# An antibody Fv against a YCII-related domain

This site poses a problem of mixed chemistry. Greasy side chains lie close to acids and arginines, so a binder must cover nonpolar surface while accommodating the charges around it. The target is a YCII-related domain-containing protein, and the binder is an antibody Fv. All structures and binding effects described here, however plausible, are only predictions.

Target sequence: MKFLMLVFSDPARSSDEEPPVPIEQWVEEAYGSGKATDGDRLRPSAEARTIRRRDGEVRVTDGPATPAHVEIAGFDILECADMEEAIALAGRHPMATAGIIELRPAWPLDL

Starting Fv: VH: QVQLVQSGGGLVQPGGSLRVSCAASGFKLRDYAMDWVRQAPGKGFEWVGRSTFHPTRWTTEYAASVRGRFTISRHTSEDLLYLELNTVKTEDTAVYFCARLQGKVWLYNSPQSPLGIWGQGTMVTVSS VL: DIQMTQSPSSVSASVGDRVIITCRASQGIYSYLAWYQQKPGRAPRLLIYDASKLESGVPSRFSGRGSGTEFTLTINSLQPEDFATYYCQQYYDERTTFGGGTKVEIK

Predicted starting complex, target first:
Amino acid sequence: MKFLMLVFSDPARSSDEEPPVPIEQWVEEAYGSGKATDGDRLRPSAEARTIRRRDGEVRVTDGPATPAHVEIAGFDILECADMEEAIALAGRHPMATAGIIELRPAWPLDL
Amino acid sequence: QVQLVQSGGGLVQPGGSLRVSCAASGFKLRDYAMDWVRQAPGKGFEWVGRSTFHPTRWTTEYAASVRGRFTISRHTSEDLLYLELNTVKTEDTAVYFCARLQGKVWLYNSPQSPLGIWGQGTMVTVSS
Amino acid sequence: DIQMTQSPSSVSASVGDRVIITCRASQGIYSYLAWYQQKPGRAPRLLIYDASKLESGVPSRFSGRGSGTEFTLTINSLQPEDFATYYCQQYYDERTTFGGGTKVEIK
Repeated sequence: MKFLMLVFSDPARSSDEEPPVPIEQWVEEAYGSGKATDGDRLRPSAEARTIRRRDGEVRVTDGPATPAHVEIAGFDILECADMEEAIALAGRHPMATAGIIELRPAWPLDL
Repeated sequence: QVQLVQSGGGLVQPGGSLRVSCAASGFKLRDYAMDWVRQAPGKGFEWVGRSTFHPTRWTTEYAASVRGRFTISRHTSEDLLYLELNTVKTEDTAVYFCARLQGKVWLYNSPQSPLGIWGQGTMVTVSS
Repeated sequence: DIQMTQSPSSVSASVGDRVIITCRASQGIYSYLAWYQQKPGRAPRLLIYDASKLESGVPSRFSGRGSGTEFTLTINSLQPEDFATYYCQQYYDERTTFGGGTKVEIK
């Protein structure tokens, strides 16, 4: 099953709690096994551009489409057997400790 | 106490080599991107290079003026960072600083971080 | 590379004066700008980051503002210990660049 793993920074979180594994080990486990296939860090939401077309005109506004108290900071694409495996893998990521992780199962289109 | 303690440097002839060392204390080097920055006598700062974590591994980037001649390396378990200067030129004469980027490498702010902690600097003089 | 143009190159001021230092970027850098203080023979000290945020332990007489291409560092009520050279730095991209510096001399 494919999952979008969204990684959020939480500006309100101030903690020295150590993650269960270092980032290098998590990357080796996730990407080395093929359970993560793509990912990157994202630039802050202040650099986002939101695009709409209304009445035939494209309007581009600065900032994210939905204001939020937490920042999307990165993503990974996971290939896991099920949600339980995806949760176990995500829970070991340092940002599960330092921030917030959301897993969203993909729903493929039959095109 | 968080600090960076530098060693090495000194006098070297053009075409020669030397190594500058940077020891991290009070934090783990594996958590942070690190820069080398130099300051020629009486001049401003020039960025030399960066060691950072990229999606799958540690990577290094260099200023064009030093690429192919300088090498940044980490001995992460010992909290040591090195700059190896090879094929040096007189224009490489400067005080060399190691500096820590402020954000941890798994946080989104790693590439958009200032240099919060600086070493004391190491003088490198390239002269015949 | 993003060029950072800093002005003035030097300023002479009295204790208690307000000093303003300007930094201009050759392109928009959002608020990815820091200010550093350097005293002779010493490493720089971070004062301000993200254009306007005060680093921990820095006196509140220092403040920064700006976004895009125009930035200022303000020293309110200059003190004798503020004699130093000040540098701006952009970190919008990985090839970070610095301003040429502003030397602040106390009369």

Numbering is sequential along each chain rather than by an antibody scheme. Binder residues are marked heavy-chain or light-chain, and unmarked residues belong to the target.

Initially, CDR-H2 lies against the helix bearing I23, E24 and V27. CDR-H3 reaches P94, M95 and the strand residues R41 and A73, while the light chain meets R43, P44 and E47. Each design is built on the baseline, the best sequence so far, and compared with it.

## The E47 flank and the heavy-chain loops

Heavy-chain S110G with light-chain Y30F is thought to leave the Fv about as able to bind. The CDR-H3 serine only grazes R41, and glycine makes no lasting contact. In CDR-L1, phenylalanine keeps the tyrosine's contact with E47 and adds A46, suggesting that the hydroxyl matters little here. Neither mutation is kept.

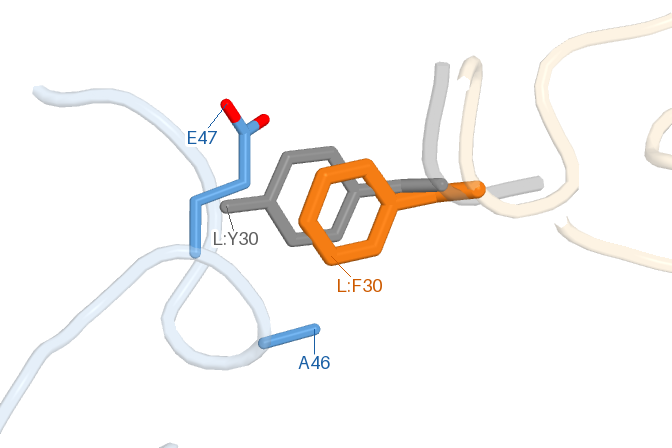
Light-chain Y30F beside A46 and E47, with the old side chain gray, the new one orange and target residues blue. The close-ups each come from a single predicted structure, whose polar contacts are dashed; the text follows the consensus of the predictions, so the two can differ.

The heavy-chain P55V/W106Y design is predicted to engage the target more strongly than the baseline. In CDR-H2, valine settles against G39 and D40, which proline merely brushes. In CDR-H3, tyrosine retains the tryptophan's contacts with I23, P94 and M95 and adds P19. Heavy-chain H54 also gains R41 and heavy-chain T56 gains Y31, although heavy-chain D31 nears the like-charged E18. Closer packing plausibly explains the gain, but neither mutation can be credited alone. This becomes the baseline.

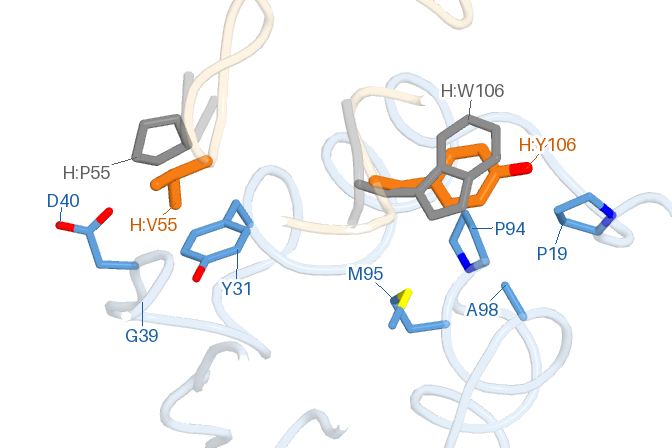
Heavy-chain P55V/W106Y among P19, Y31, G39, D40, P94 and M95.

The heavy-chain P111D mutant is expected to bind much as the baseline does. The CDR-H3 proline already rests against R41, and aspartate adds a salt bridge, while heavy-chain Y108 gains M95. The cost of stripping water from the charges may cancel the benefit of pairing them. The baseline stands.

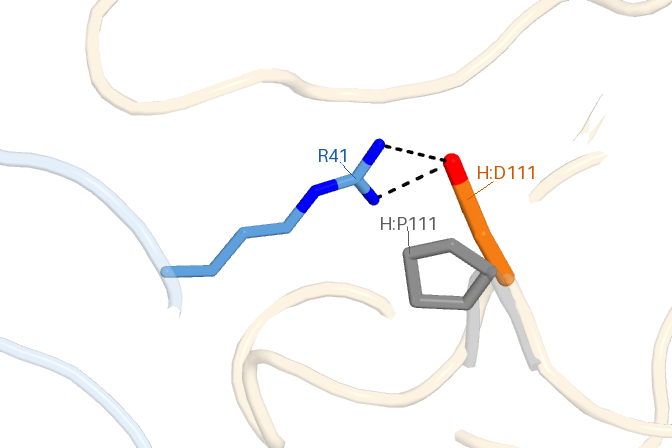
Heavy-chain P111D beside R41.

Carrying heavy-chain H54D and light-chain Y32W, the modelled complex appears less stable. The CDR-H2 histidine hydrogen-bonds to D40 and lies against R41. Aspartate does neither, perhaps because D40 repels it, and heavy-chain P111 loses R41 too. The CDR-L1 tryptophan keeps the P44 contact and the hydrogen bond to E47, but no longer packs against that glutamate. Both are dropped.

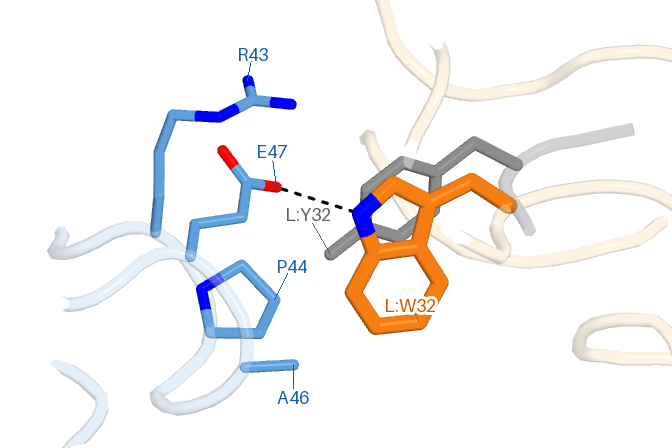
Light-chain Y32W near R43, P44, A46 and E47.

## CDR-H3 and the target's strands

Heavy-chain V105Y/Y108L is thought to leave the Fv far less able to bind. The original valine only skims I23, whereas heavy-chain Y108 spreads across V7, R41, A73 and G74. The variant cannot be placed reliably, so its contacts are unknown. Losing that broad ring could be responsible, as could added bulk near I23.

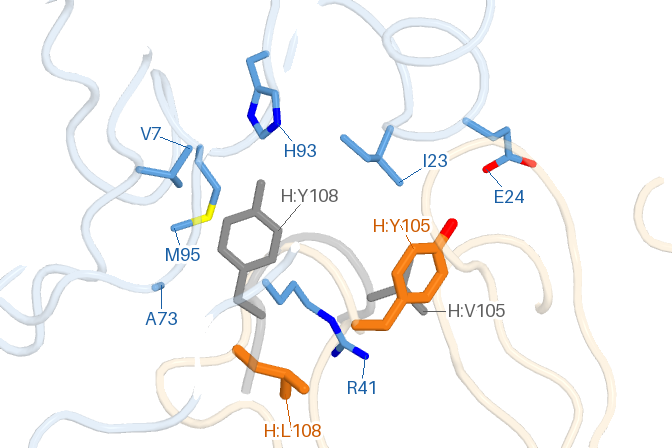
Heavy-chain V105Y/Y108L with V7, I23, E24, R41, A73, H93 and M95.

With heavy-chain Y108A and light-chain Y32K, the Fv is predicted to engage the target less strongly. Alanine reaches only A73, and lysine holds neither P44 nor E47, despite its complementary charge. Light-chain Y92 gains a hydrogen bond to E47, but heavy-chain H54 loses R41. Removing both rings probably leaves too much surface uncovered. The baseline keeps its tyrosines.

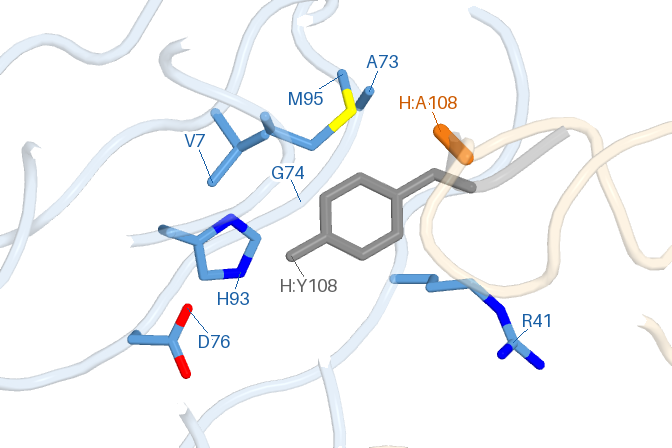
Heavy-chain Y108A with V7, R41, A73, G74, D76, H93 and M95.

## The helical face around I23

The heavy-chain F53R mutant is expected to bind far less avidly than the baseline. This CDR-H2 phenylalanine covers I23, E24 and V27, and with arginine no dependable pose emerges. Although E24 offers an opposite charge, the patch seems to need a nonpolar face.

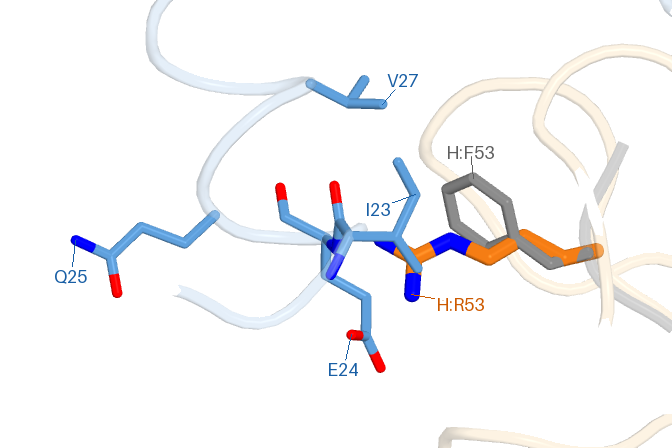
Heavy-chain F53R, laid onto the earlier design's pose, near I23, E24, Q25 and V27.

Carrying heavy-chain F53P, the complex also appears far less stable in the prediction, and its geometry is uncertain. Proline is nonpolar, but it probably cannot span I23 to V27 and may distort the loop. Phenylalanine stays.

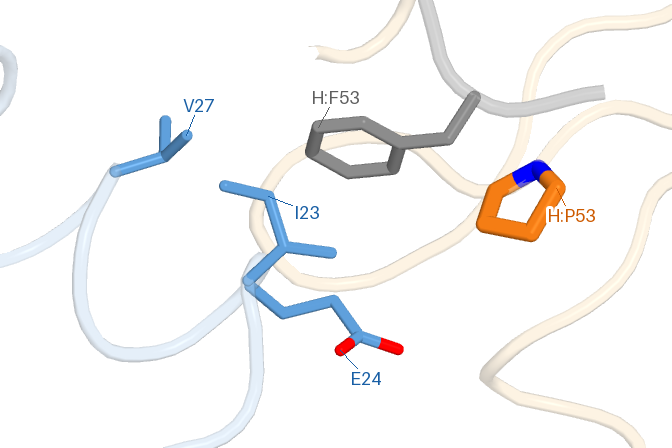
Heavy-chain F53P, laid onto the earlier design's pose, near I23, E24 and V27.

Heavy-chain R30L/Y106H is thought to leave the Fv much less able to bind. The CDR-H1 arginine rests on P22, and the tyrosine on P19, I23, P94 and M95. A smaller, more polar histidine may suit that greasy cluster poorly, but without a trustworthy pose either mutation could be at fault. Neither is adopted.

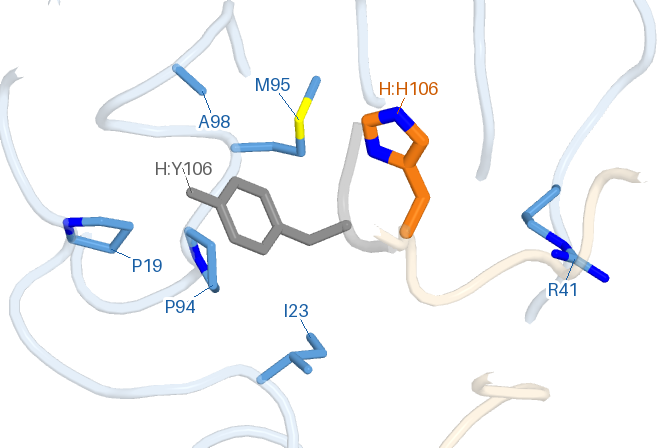
Heavy-chain R30L/Y106H, laid onto the earlier design's pose, showing the histidine near P19, I23, P94 and M95.

The heavy-chain V55T/Y106I design is predicted to engage the target less strongly, and its placement is unresolved. Threonine puts a hydroxyl where valine meets G39 and D40, while isoleucine removes the flat ring facing P94 and M95. Either could spoil the fit, and the baseline is unchanged.

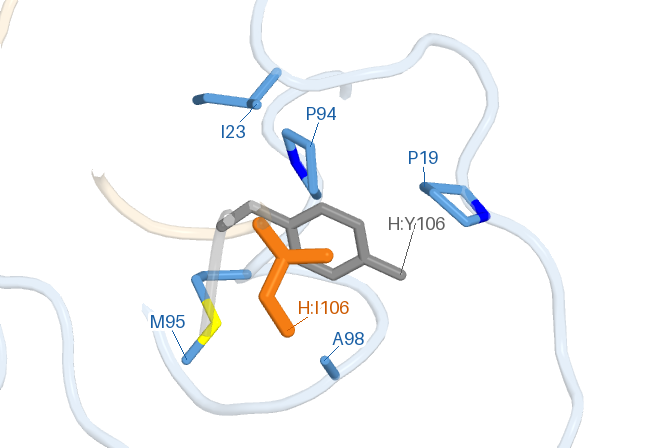
Heavy-chain Y106I near P19, I23, P94, M95 and A98.

## From G39 to P44, and the neighbouring helices

The heavy-chain L107G/Q112I mutant is expected to bind more avidly than the baseline. Glycine gives up the leucine's contact with M95 and only grazes R41. Isoleucine trades the glutamine's hydrogen bond to R43 for packing against P44, and heavy-chain D31 moves away from E18. Nonpolar contact, relieved repulsion or a more adaptable CDR-H3 could each contribute. Both mutations enter the baseline.

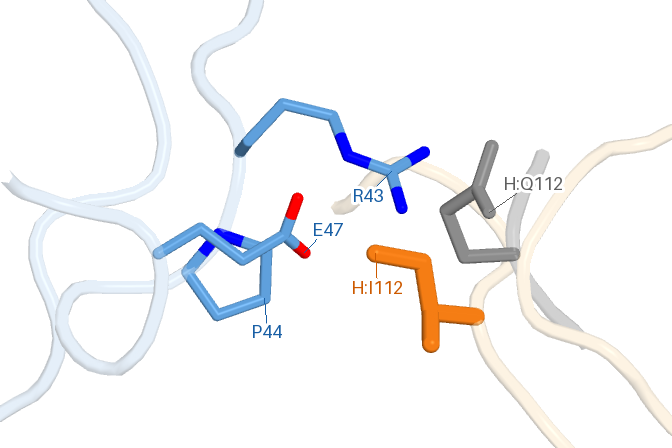
Heavy-chain Q112I beside R43, P44 and E47.

Carrying heavy-chain T56Y, the modelled complex appears much less stable. Tyrosine preserves the threonine's contacts with V27 and Y31, adds I23 and hydrogen-bonds to D76. However, heavy-chain H54 loses its hydrogen bond to D40. The larger ring may displace CDR-H2, costing more than its new contacts return. Threonine is retained.

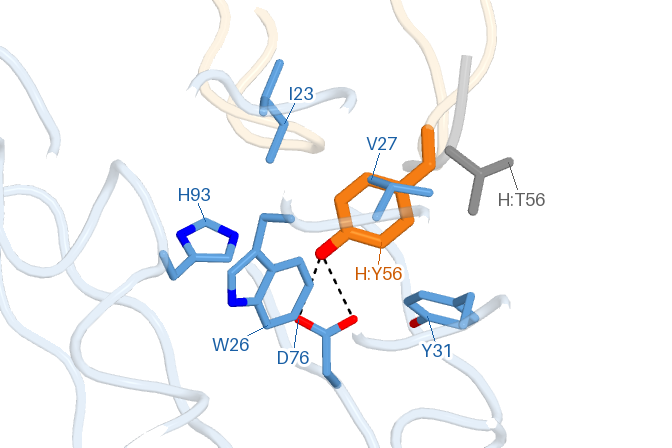
Heavy-chain T56Y among I23, W26, V27, Y31, D76 and H93.

Heavy-chain V55T/S110A is thought to leave the Fv far less able to bind. Alanine, like serine, only brushes R41. Threonine loses the valine's hold on G39 and just skims V27 and D40. Meanwhile heavy-chain F53 leaves V27, and heavy-chain H54 releases D40 and R41. These losses cluster in CDR-H2, which implicates the threonine without isolating it. Both are discarded.

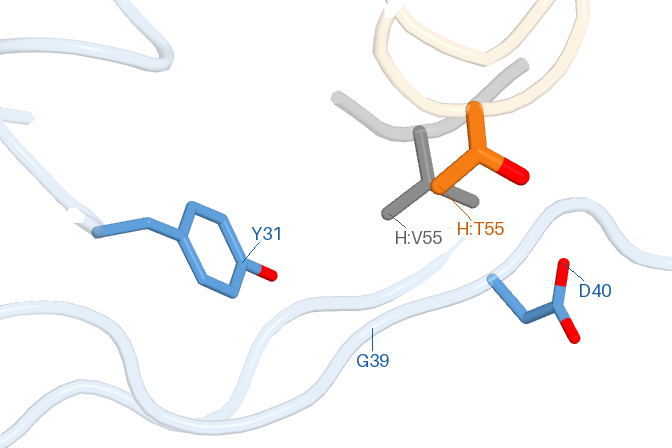
Heavy-chain V55T near Y31, G39 and D40.

On the present baseline, heavy-chain P111D is predicted to engage the target far more strongly. Here proline makes only glancing contact with R41. Aspartate forms a salt bridge with it, and heavy-chain N109 gains a hydrogen bond to the L42 backbone. The same mutation was neutral before heavy-chain L107G/Q112I, so the altered loop may position the acid better, or leave less proline packing to replace. This becomes the baseline.

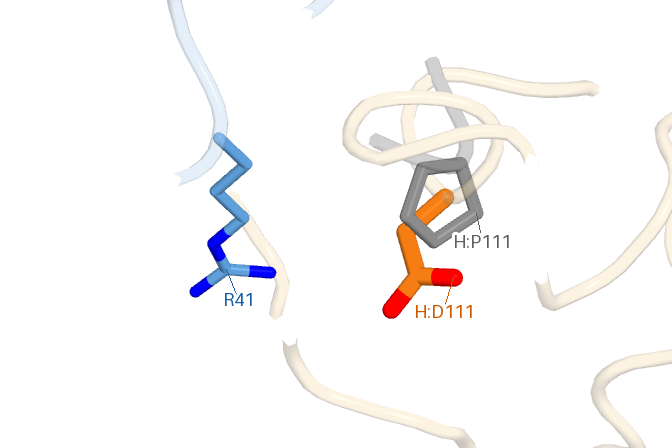
Heavy-chain P111D and R41.

The heavy-chain V55D mutant is expected to bind far less avidly. Aspartate abandons the valine's contacts with G39 and D40, plausibly repelled by the latter. Heavy-chain F53 shifts from V27 to E24, heavy-chain H54 loses its bond to D40, and heavy-chain T56 leaves Y31. This isolated change supports keeping the position nonpolar, and valine stays.

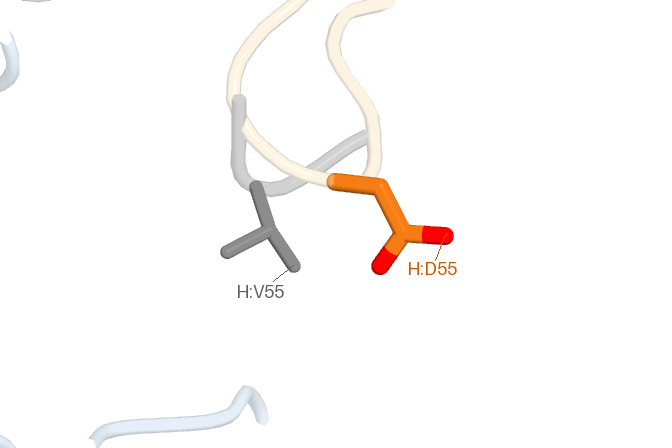
Heavy-chain V55D, with the old binder laid onto the new pose and no target residue close enough to draw.

Carrying heavy-chain N109L, the computed complex appears far less stable. Leucine keeps the A73 contact and adds P44, but its side chain cannot hydrogen-bond to the L42 backbone. Heavy-chain Y108 also loses D76 and H93, including a hydrogen bond to the latter. The asparagine, which remains, probably helps position its neighbour.

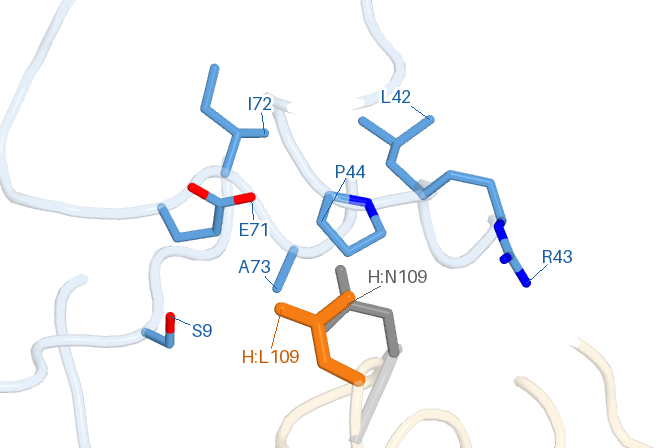
Heavy-chain N109L near L42, R43, P44, I72 and A73.

Heavy-chain F53Y/Y106E is thought to leave the Fv less able to bind. The new tyrosine keeps I23 and V27 and adds E24, while glutamate still touches I23, P94 and M95. The contacts alone do not explain the decline, though burying a charge against nonpolar residues may be costly. Neither mutation is kept.

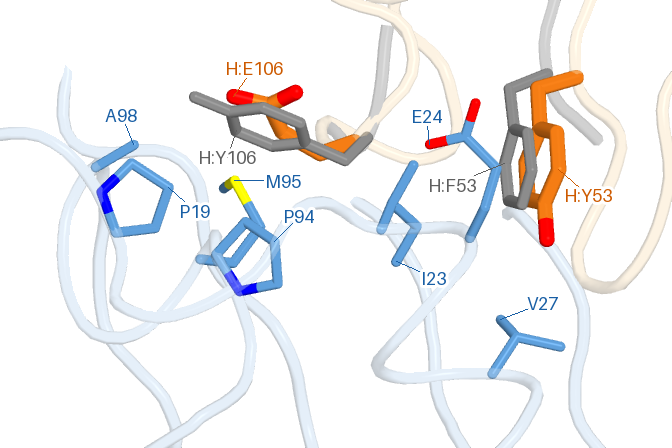
Heavy-chain F53Y/Y106E among P19, I23, E24, V27, P94 and M95.

## The whole interface

The best design carries heavy-chain P55V/W106Y/L107G/P111D/Q112I and the original light chain. It is predicted to bind far better than the starting Fv, with a confidently modelled interface.

Final Fv: VH: QVQLVQSGGGLVQPGGSLRVSCAASGFKLRDYAMDWVRQAPGKGFEWVGRSTFHVTRWTTEYAASVRGRFTISRHTSEDLLYLELNTVKTEDTAVYFCARLQGKVYGYNSDISPLGIWGQGTMVTVSS VL: DIQMTQSPSSVSASVGDRVIITCRASQGIYSYLAWYQQKPGRAPRLLIYDASKLESGVPSRFSGRGSGTEFTLTINSLQPEDFATYYCQQYYDERTTFGGGTKVEIK

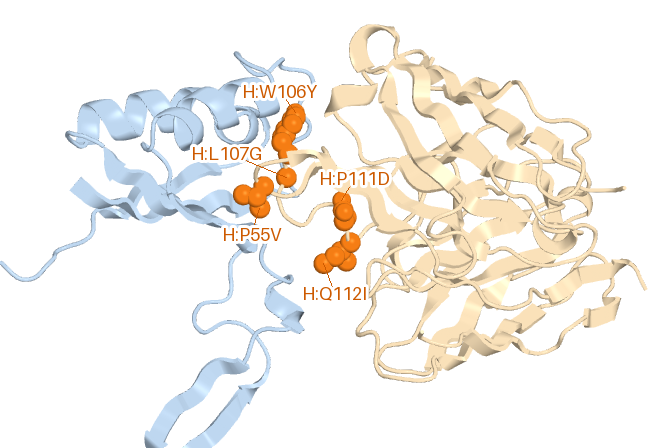
The final complex, with the target pale blue, the binder pale orange and side chains that differ from the start as orange spheres.

In CDR-H2, the predictions favor a nonpolar ring at heavy-chain 53 over I23 and V27, a hydrogen-bonding histidine at heavy-chain 54 beside D40, and a compact hydrophobe at heavy-chain 55 against G39. Heavy-chain 56 does better as threonine than as bulky tyrosine.

In CDR-H3, they favor tyrosines at heavy-chain 106, against I23, P94 and M95, and at heavy-chain 108, across the strands and bonded to D76 and H93. Heavy-chain N109 supplies an amide for the L42 backbone. Heavy-chain D111 pairs with R41, a predicted gain seen only alongside heavy-chain G107 and I112. Light-chain Y32 covers P44 and bonds to E47, though it was never changed alone.

The predictions argue against acids beside D40, charges on the nonpolar patches, smaller replacements for the central rings, and new contacts bought at the expense of the hydrogen bonds to D40 and L42.